The target is a DUF2087 domain-containing protein from Rhodoplanes roseus.

Target sequence: MKVERLARYFDAGGRLVRWPGKHSDRLSCLWVLWSRLPARAVMSEPAVNEALKAAHLFGDHVLLRRELVDLGLLARTPDGREYRRVEQPPPAEARALIRHLAVRAG

Starting nanobody (VHH) sequence: QVQLQESGGGLVQAGGSLRLSCAASGSISSGFAMGWYRQAPGKQRELVAVIYSGKIIYADSVKGRFTISRDNAKNTVYLQMDSLRPEDTAVYYCNAFNPLRPGGSYWGQGTQVTVSS

Structure prediction before any mutation:
Amino acid sequence: MKVERLARYFDAGGRLVRWPGKHSDRLSCLWVLWSRLPARAVMSEPAVNEALKAAHLFGDHVLLRRELVDLGLLARTPDGREYRRVEQPPPAEARALIRHLAVRAG
Amino acid sequence: QVQLQESGGGLVQAGGSLRLSCAASGSISSGFAMGWYRQAPGKQRELVAVIYSGKIIYADSVKGRFTISRDNAKNTVYLQMDSLRPEDTAVYYCNAFNPLRPGGSYWGQGTQVTVSS
């Protein structure tokens, strides 16, 4: 099933193990990272960086932060001092992946 | 689940000090980031300080005045607030989140801090 294939991008501890090659896979994985950030809260860039560093294994939190902003999952101020999670429902595929990983972590 | 209870808020004059406490109950582990956010009327809830994996991050506006600490044995996080200013007036919320789990954060009910001039 597609959700099980996507879940293989995350290790048993929940960390994204590699950056997917396929754009749709990237989007689903980014929604997983989005789901873990504090809702309705303004974070500093260092706080976002530490959350992303904890959540992946390939050493490129800047890529992940930029992708989250570019795809509209994070909003930031022009000076980069404030970040917030954009509150919107994830697409069905991303919701299924989020749910699957939560059950797996159990 | 995780439940958070803040205490220690109150009214204080500018230049004064307060110490906030947040007790966590339930299944909390070293994998949780714990910290404090604050919300002034008409504003968004904003980061004040967070501890995660031995690293501490402060908002620029509070560096040098506020100190966050954590007692893992009691699952409690503290915010020592010194040299308080009227602009520190807000409801202060304790937060716990796990960057590895979805649905990812827990919030307390908040404690009011009011700093009079």

All structures and binding outcomes here are predicted, not measured.

The first mutant is Leu100→Tyr + Pro102→Arg, both in the nanobody's CDR3 (numbering is sequential along each chain). Leu100 rests against the target's Arg15 and Ala55, and Pro102 against its Ile98 and Ala102. Should both mutations be made, recognition of the target is predicted to deteriorate sharply. No reliable bound arrangement emerges. Both replacements are bulkier, so crowding is plausible, but this pair alone cannot show which is responsible. The starting design remains the parent sequence.

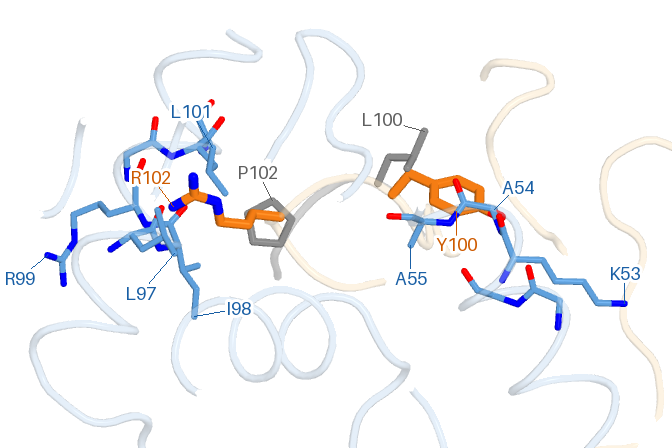
Leu100→Tyr + Pro102→Arg laid onto the parent's pose, with old side chains gray, new ones orange and target residues, including Ala55, Ile98 and Ala102, blue. Each close-up shows one of several predicted models, with close polar atoms joined by dashes; the description keeps to bonds found in a majority of the models.

Tyr52→Arg changes a CDR2 residue that lies against the target's Ala54. The thing to know about this mutation is that it strengthens the predicted interaction. Arg52 only grazes Ala54, so direct contacts don't explain the gain, though attraction to the target's nearby Glu50 may contribute. Arg52 becomes part of the parent sequence.

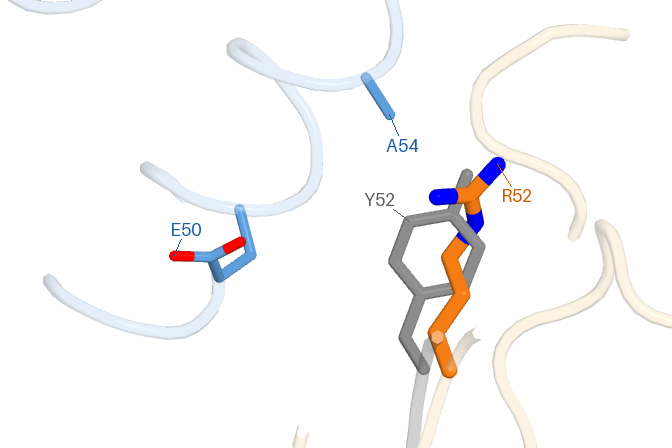
Tyr52→Arg beside target residues Glu50 and Ala54.

Leu100→His replaces the CDR3 leucine touching the target's Arg15 and Ala55. This mutant is classed as strongly affinity-reducing in the prediction, and it is set aside. The complex cannot be modelled with confidence. A rigid, polar ring may be a poor substitute for an aliphatic side chain next to an alanine methyl group.

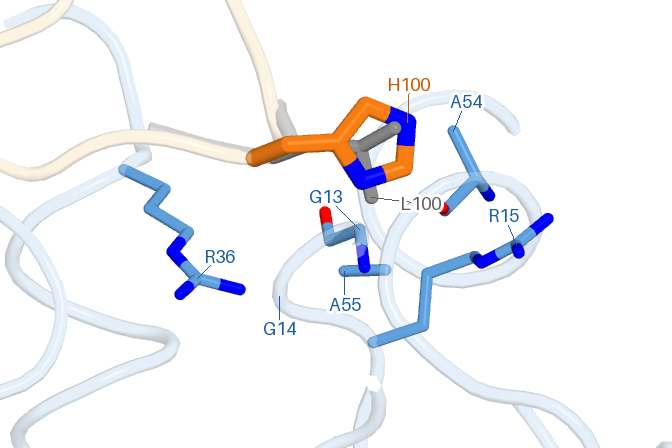
Leu100→His with target residues Arg15, Arg36 and Ala55.

Leu100→Tyr, now on its own, puts a larger ring at the same site by the target's Arg15 and Ala55. With this mutation, recognition is expected to deteriorate severely, again without a dependable binding mode. Tyrosine is therefore enough to do the damage in this parent, possibly because the ring does not fit. Leu100 stays.

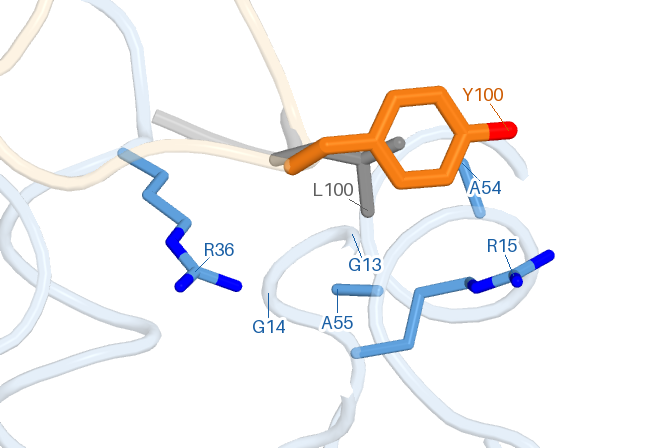
Leu100→Tyr with target residues Gly14, Arg15 and Ala55.

Leu100→Ile tries an isomer of the leucine that meets the target's Arg15 and Ala55. This swap leaves the predicted interaction essentially alone. Ile100 keeps the Arg15 contact, loses Ala55 and makes a backbone hydrogen bond to the target's Arg36. Taken with histidine and tyrosine, this suggests that the site accepts branched aliphatic side chains much more readily than rings. The parent sequence keeps leucine.

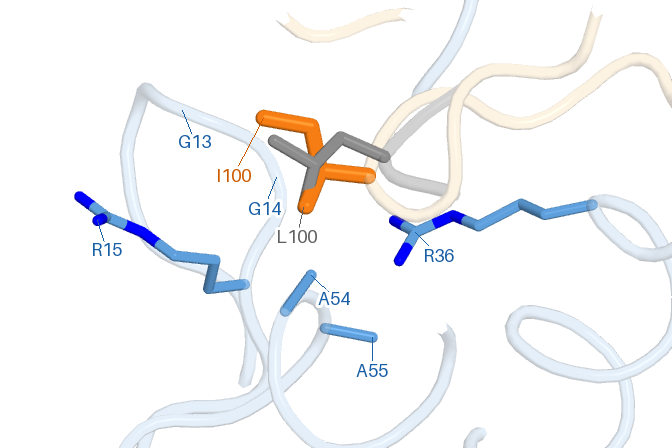
Leu100→Ile among target residues Arg15, Arg36 and Ala55.

Asn95→Ser shortens a residue at the base of CDR3 that only brushes the target's Pro38. Its predicted classification is roughly affinity-neutral. Ser95 has no consistent contact, and two backbone hydrogen bonds disappear: binder Pro99 to target Arg36, and binder Gly104 to target Ser35. Apparently neither those bonds nor the asparagine is critical. The mutation is not carried forward.

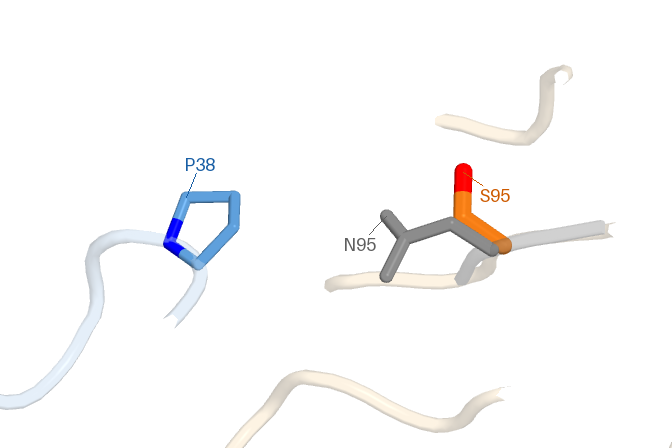
Asn95→Ser near the target's Pro38.

Phe97→His alters a CDR3 ring that sits against the target's Pro38 and Ala51. Should it be made, modelled recognition improves. His97 contacts the target's Leu37 and Pro38 and hydrogen-bonds to the backbone of its Arg36. The likely advantage is a ring that can both pack and satisfy a polar backbone group.

Elsewhere, binder Arg101 gains a hydrogen bond to the backbone of target Gly106, and binder Lys55 settles against target Glu50 while approaching the like-charged Lys53. The backbone bonds from binder Pro99 and Gly104 are lost, as is Pro99's contact with target Ala51. His97 joins Arg52 in the parent sequence.

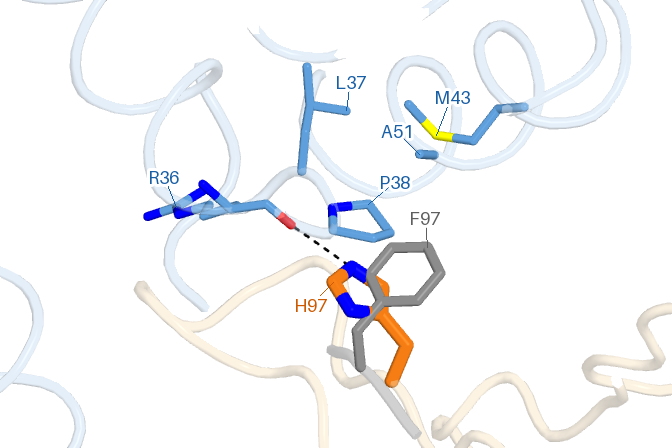
Phe97→His with target residues Arg36, Leu37, Pro38 and Ala51.

Arg52→Tyr restores the original CDR2 residue in place of an arginine that hardly reaches the target's Ala54. The thing to know about this reversal is that it weakens the computed interaction, even though Tyr52 lies against the target's Glu50 and Ala51. Arginine has now been preferred in two backgrounds, which suggests that positive charge near Glu50 is worth more than the extra packing. Arg52 is retained.

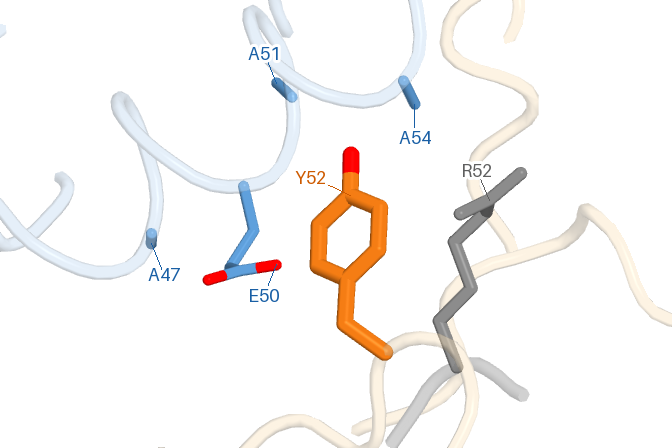
Arg52→Tyr with target residues Glu50, Ala51 and Ala54.

Pro102→Lys replaces the CDR3 proline nestled against the target's Ser35, Ile98 and Ala102. The prediction puts this mutant down as strongly affinity-reducing. Lys102 keeps the first two contacts but loses the alanine, and binder Arg101 trades its bond to target Gly106 for contact with Ala105. A long, charged side chain probably suits this largely nonpolar patch poorly. The parent sequence is unchanged.

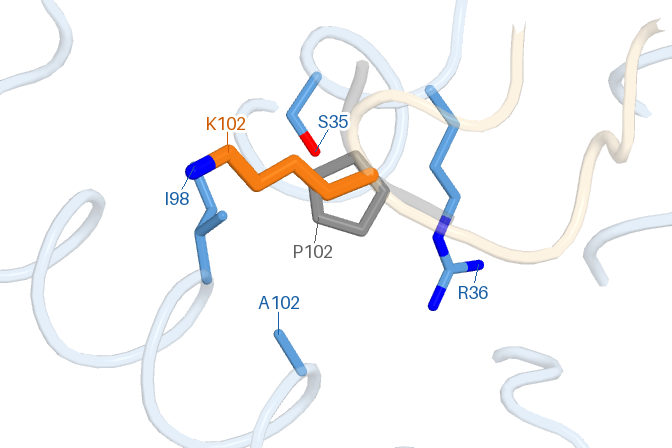
Pro102→Lys with target residues Ser35, Ile98 and Ala102.

Arg101→Leu changes the CDR3 arginine that hydrogen-bonds to the backbone of the target's Gly106. Make this mutation and predicted recognition falls steeply. Leu101 merely skims the target's Ser35, Arg36 and Ala105. Leucine lacks arginine's reach, charge and side-chain donors, and it seems to find little packing in return. The arginine stays.

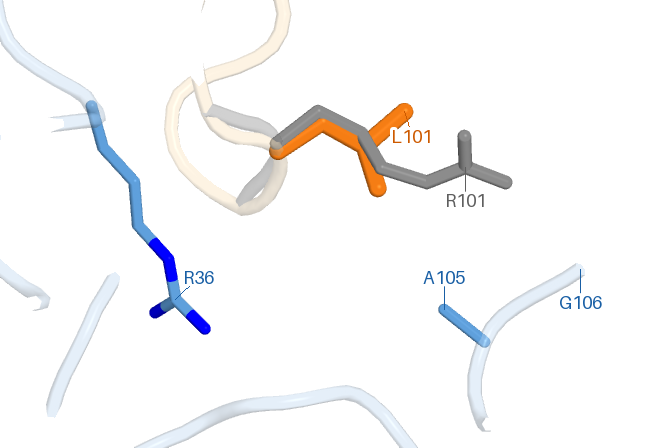
Arg101→Leu near target residues Arg36, Ala105 and Gly106.

Ile57→Ser + His97→Val involves two loops. In CDR2, Ile57 leans on the target's Pro46 and Glu50, while in CDR3, His97 bonds to the target's Arg36 backbone and touches Leu37 and Pro38. Together the mutations greatly weaken the predicted interaction, leaving no trustworthy pose. Serine offers less nonpolar surface and valine's side chain cannot hydrogen-bond, so either or both could be responsible. Neither is kept.

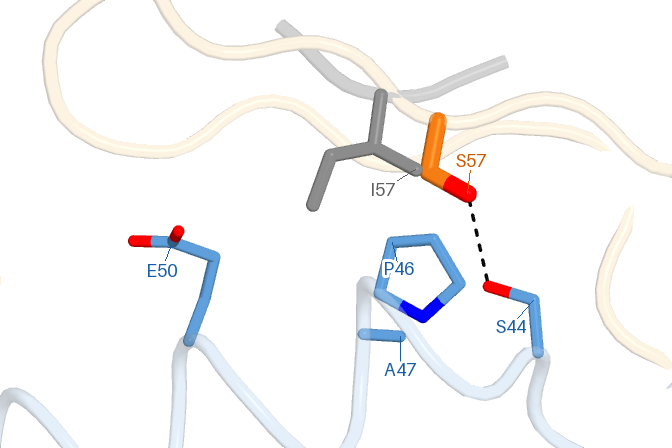
The Ile57→Ser mutation with target residues Pro46, Ala47 and Glu50.

His97→Leu + Leu100→Tyr replaces that same histidine along with Leu100, which in this parent touches target Ala55 and bonds through its backbone to target Arg36. The computed verdict is strongly affinity-reducing, with no convincing complex, and both are dropped. Tyr100 is already damaging alone, so this says little about leucine at position 97.

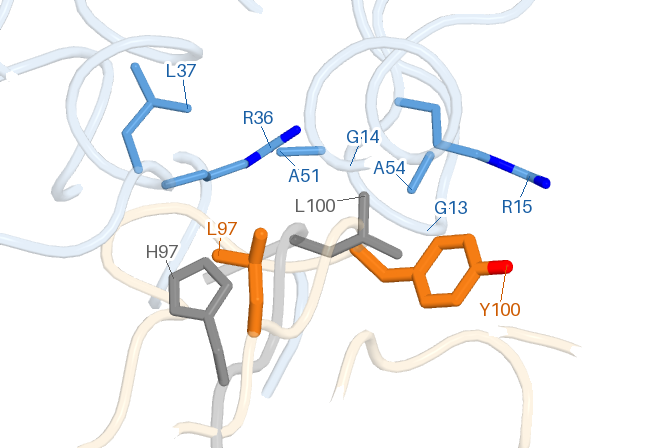
His97→Leu + Leu100→Tyr with target residues Arg15, Arg36, Leu37 and Ala51.

Arg101→Ser puts a small polar residue in place of the arginine that reaches the target's Gly106 backbone. Should it be made, recognition is expected to deteriorate. Ser101 makes only glancing contact with the target's Ser35 and Arg36. Since both serine and leucine fall short, arginine's length or charge probably matters, and the parent sequence keeps it.

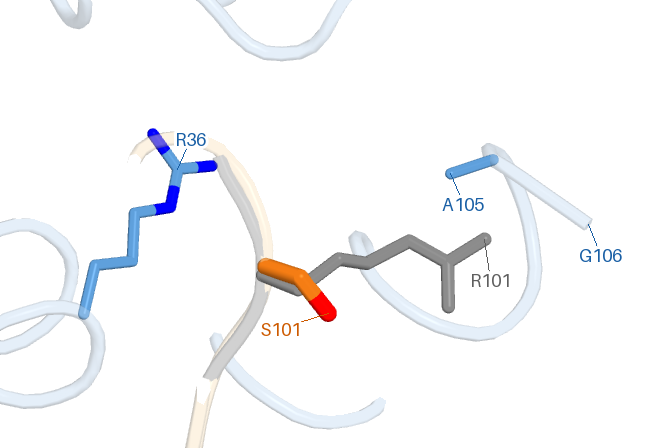
Arg101→Ser near target residues Arg36, Ala105 and Gly106.

Ser105→Leu enlarges a CDR3 residue that just reaches the target's Pro38. What to know here is that the modelled interaction weakens. Leu105 does sit against Pro38, but the backbone hydrogen bond between binder Gly103 and target Ser35 is lost. The larger side chain may shift the loop at a cost that outweighs the new contact. Ser105 stays.

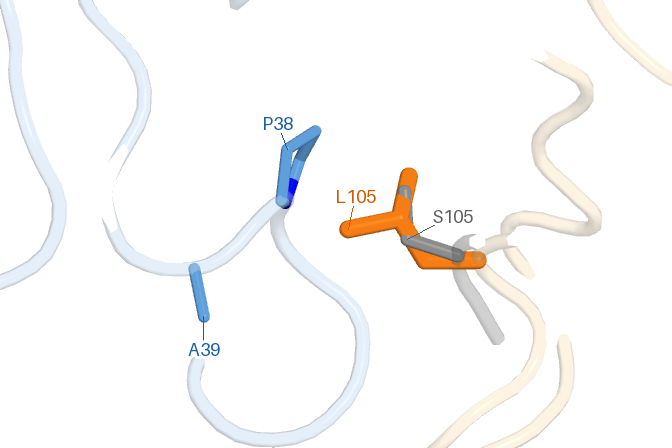
Ser105→Leu beside target residues Pro38 and Ala39.

Ala33→Met + Pro102→Ala pairs a CDR1 alanine that has no stable target contact with the CDR3 proline touching the target's Ser35, Ile98 and Ala102. This mutant is classed as strongly affinity-enhancing in the prediction. Met33 reaches Ala47, Glu50 and Ala51 on a target helix, while the binder's new Ala102 touches only Ser35. Binder Arg52 now lies against Glu50 and forms a salt bridge with it, and Pro99 regains target Ala51. Binder Lys55 loses its packing with Glu50, and Arg101 its bond to target Gly106.

Methionine plausibly fills an empty space over the helix, and alanine may fit where lysine does not. Neither mutation is tested alone, however, so the credit belongs to the pair. Both enter the parent sequence.

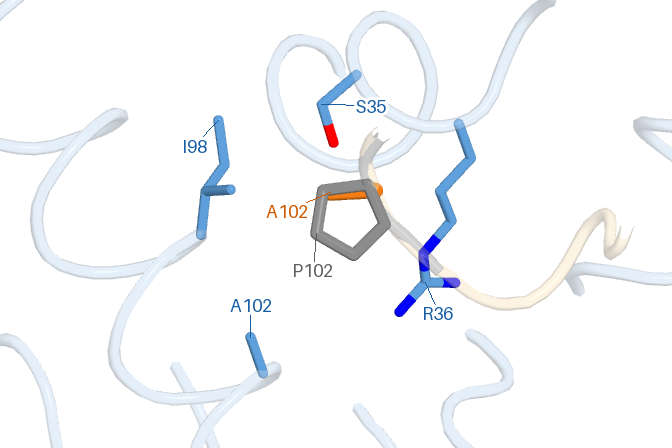
The Pro102→Ala mutation with target residues Ser35, Ile98 and Ala102.

Pro99→Ile changes the CDR3 proline resting on the target's Ala51 and Ala54. Should it be made, predicted recognition deteriorates sharply. Ile99 still touches both alanines, but binder Met33 loses target Ala47 and Ala51, and binder Arg52 no longer packs against target Glu50. The bulkier residue, or the loss of proline's backbone restraint, seems to unsettle its neighbours. Pro99 is kept.

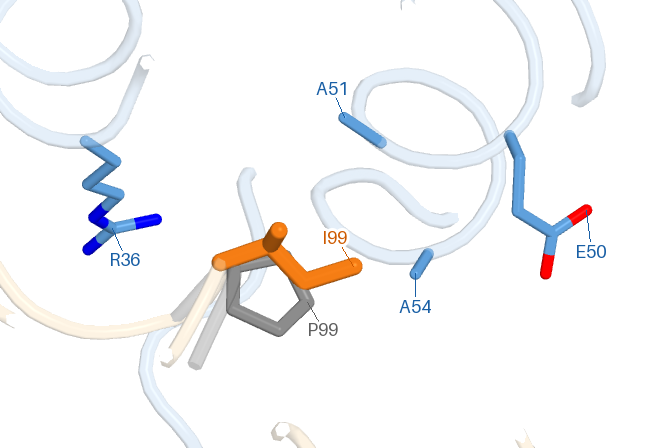
Pro99→Ile with target residues Glu50, Ala51 and Ala54.

The best design overall carries Ala33→Met + Tyr52→Arg + Phe97→His + Pro102→Ala. It is predicted to bind far better than the starting nanobody, and its interface is modelled with confidence.

Final sequence: QVQLQESGGGLVQAGGSLRLSCAASGSISSGFMMGWYRQAPGKQRELVAVIRSGKIIYADSVKGRFTISRDNAKNTVYLQMDSLRPEDTAVYYCNAHNPLRAGGSYWGQGTQVTVSS

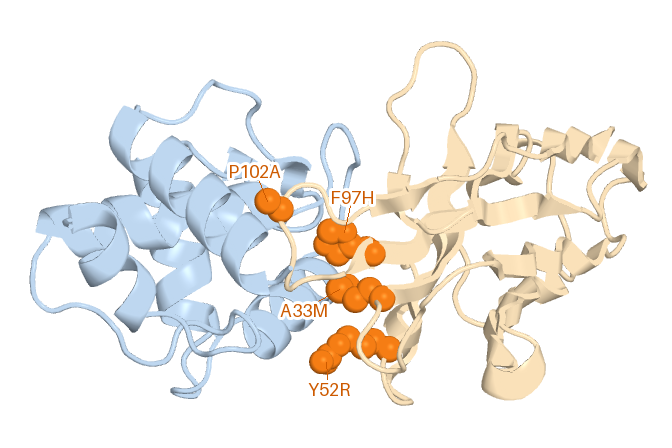
The whole final complex, with the target pale blue, the binder pale orange and side chains that differ from the start as orange spheres.

For a binder to this target, the predictions favor close coverage of the target helix running from Pro46 to Ala55. That means Arg52 on the binder to complement the target's Glu50, surrounded by nonpolar residues: Met33 (supported only together with binder Ala102), Ile57, Pro99, and leucine or isoleucine at 100. Along the target's Ser35 to Pro38 stretch, they favor hydrogen bonding from the binder's His97 side chain and its Leu100 and Gly103 backbone. Arginine is also preferred at binder position 101, although its bond to target Gly106 appears dispensable.

The nanobody framework contributes too, though no mutant probes it. Tyr37 and Trp107 meet the target's Ala41, Arg45 and Leu47 form backbone hydrogen bonds with its Val42, and Asp60 makes a salt bridge with its Arg81.

On the binder, the predictions argue against histidine or tyrosine at 100, lysine at 102, leucine or serine at 101, isoleucine at 99 and leucine at 105. Those last two keep or add local packing while contacts elsewhere are lost, so judge a larger side chain by what happens across the whole interface.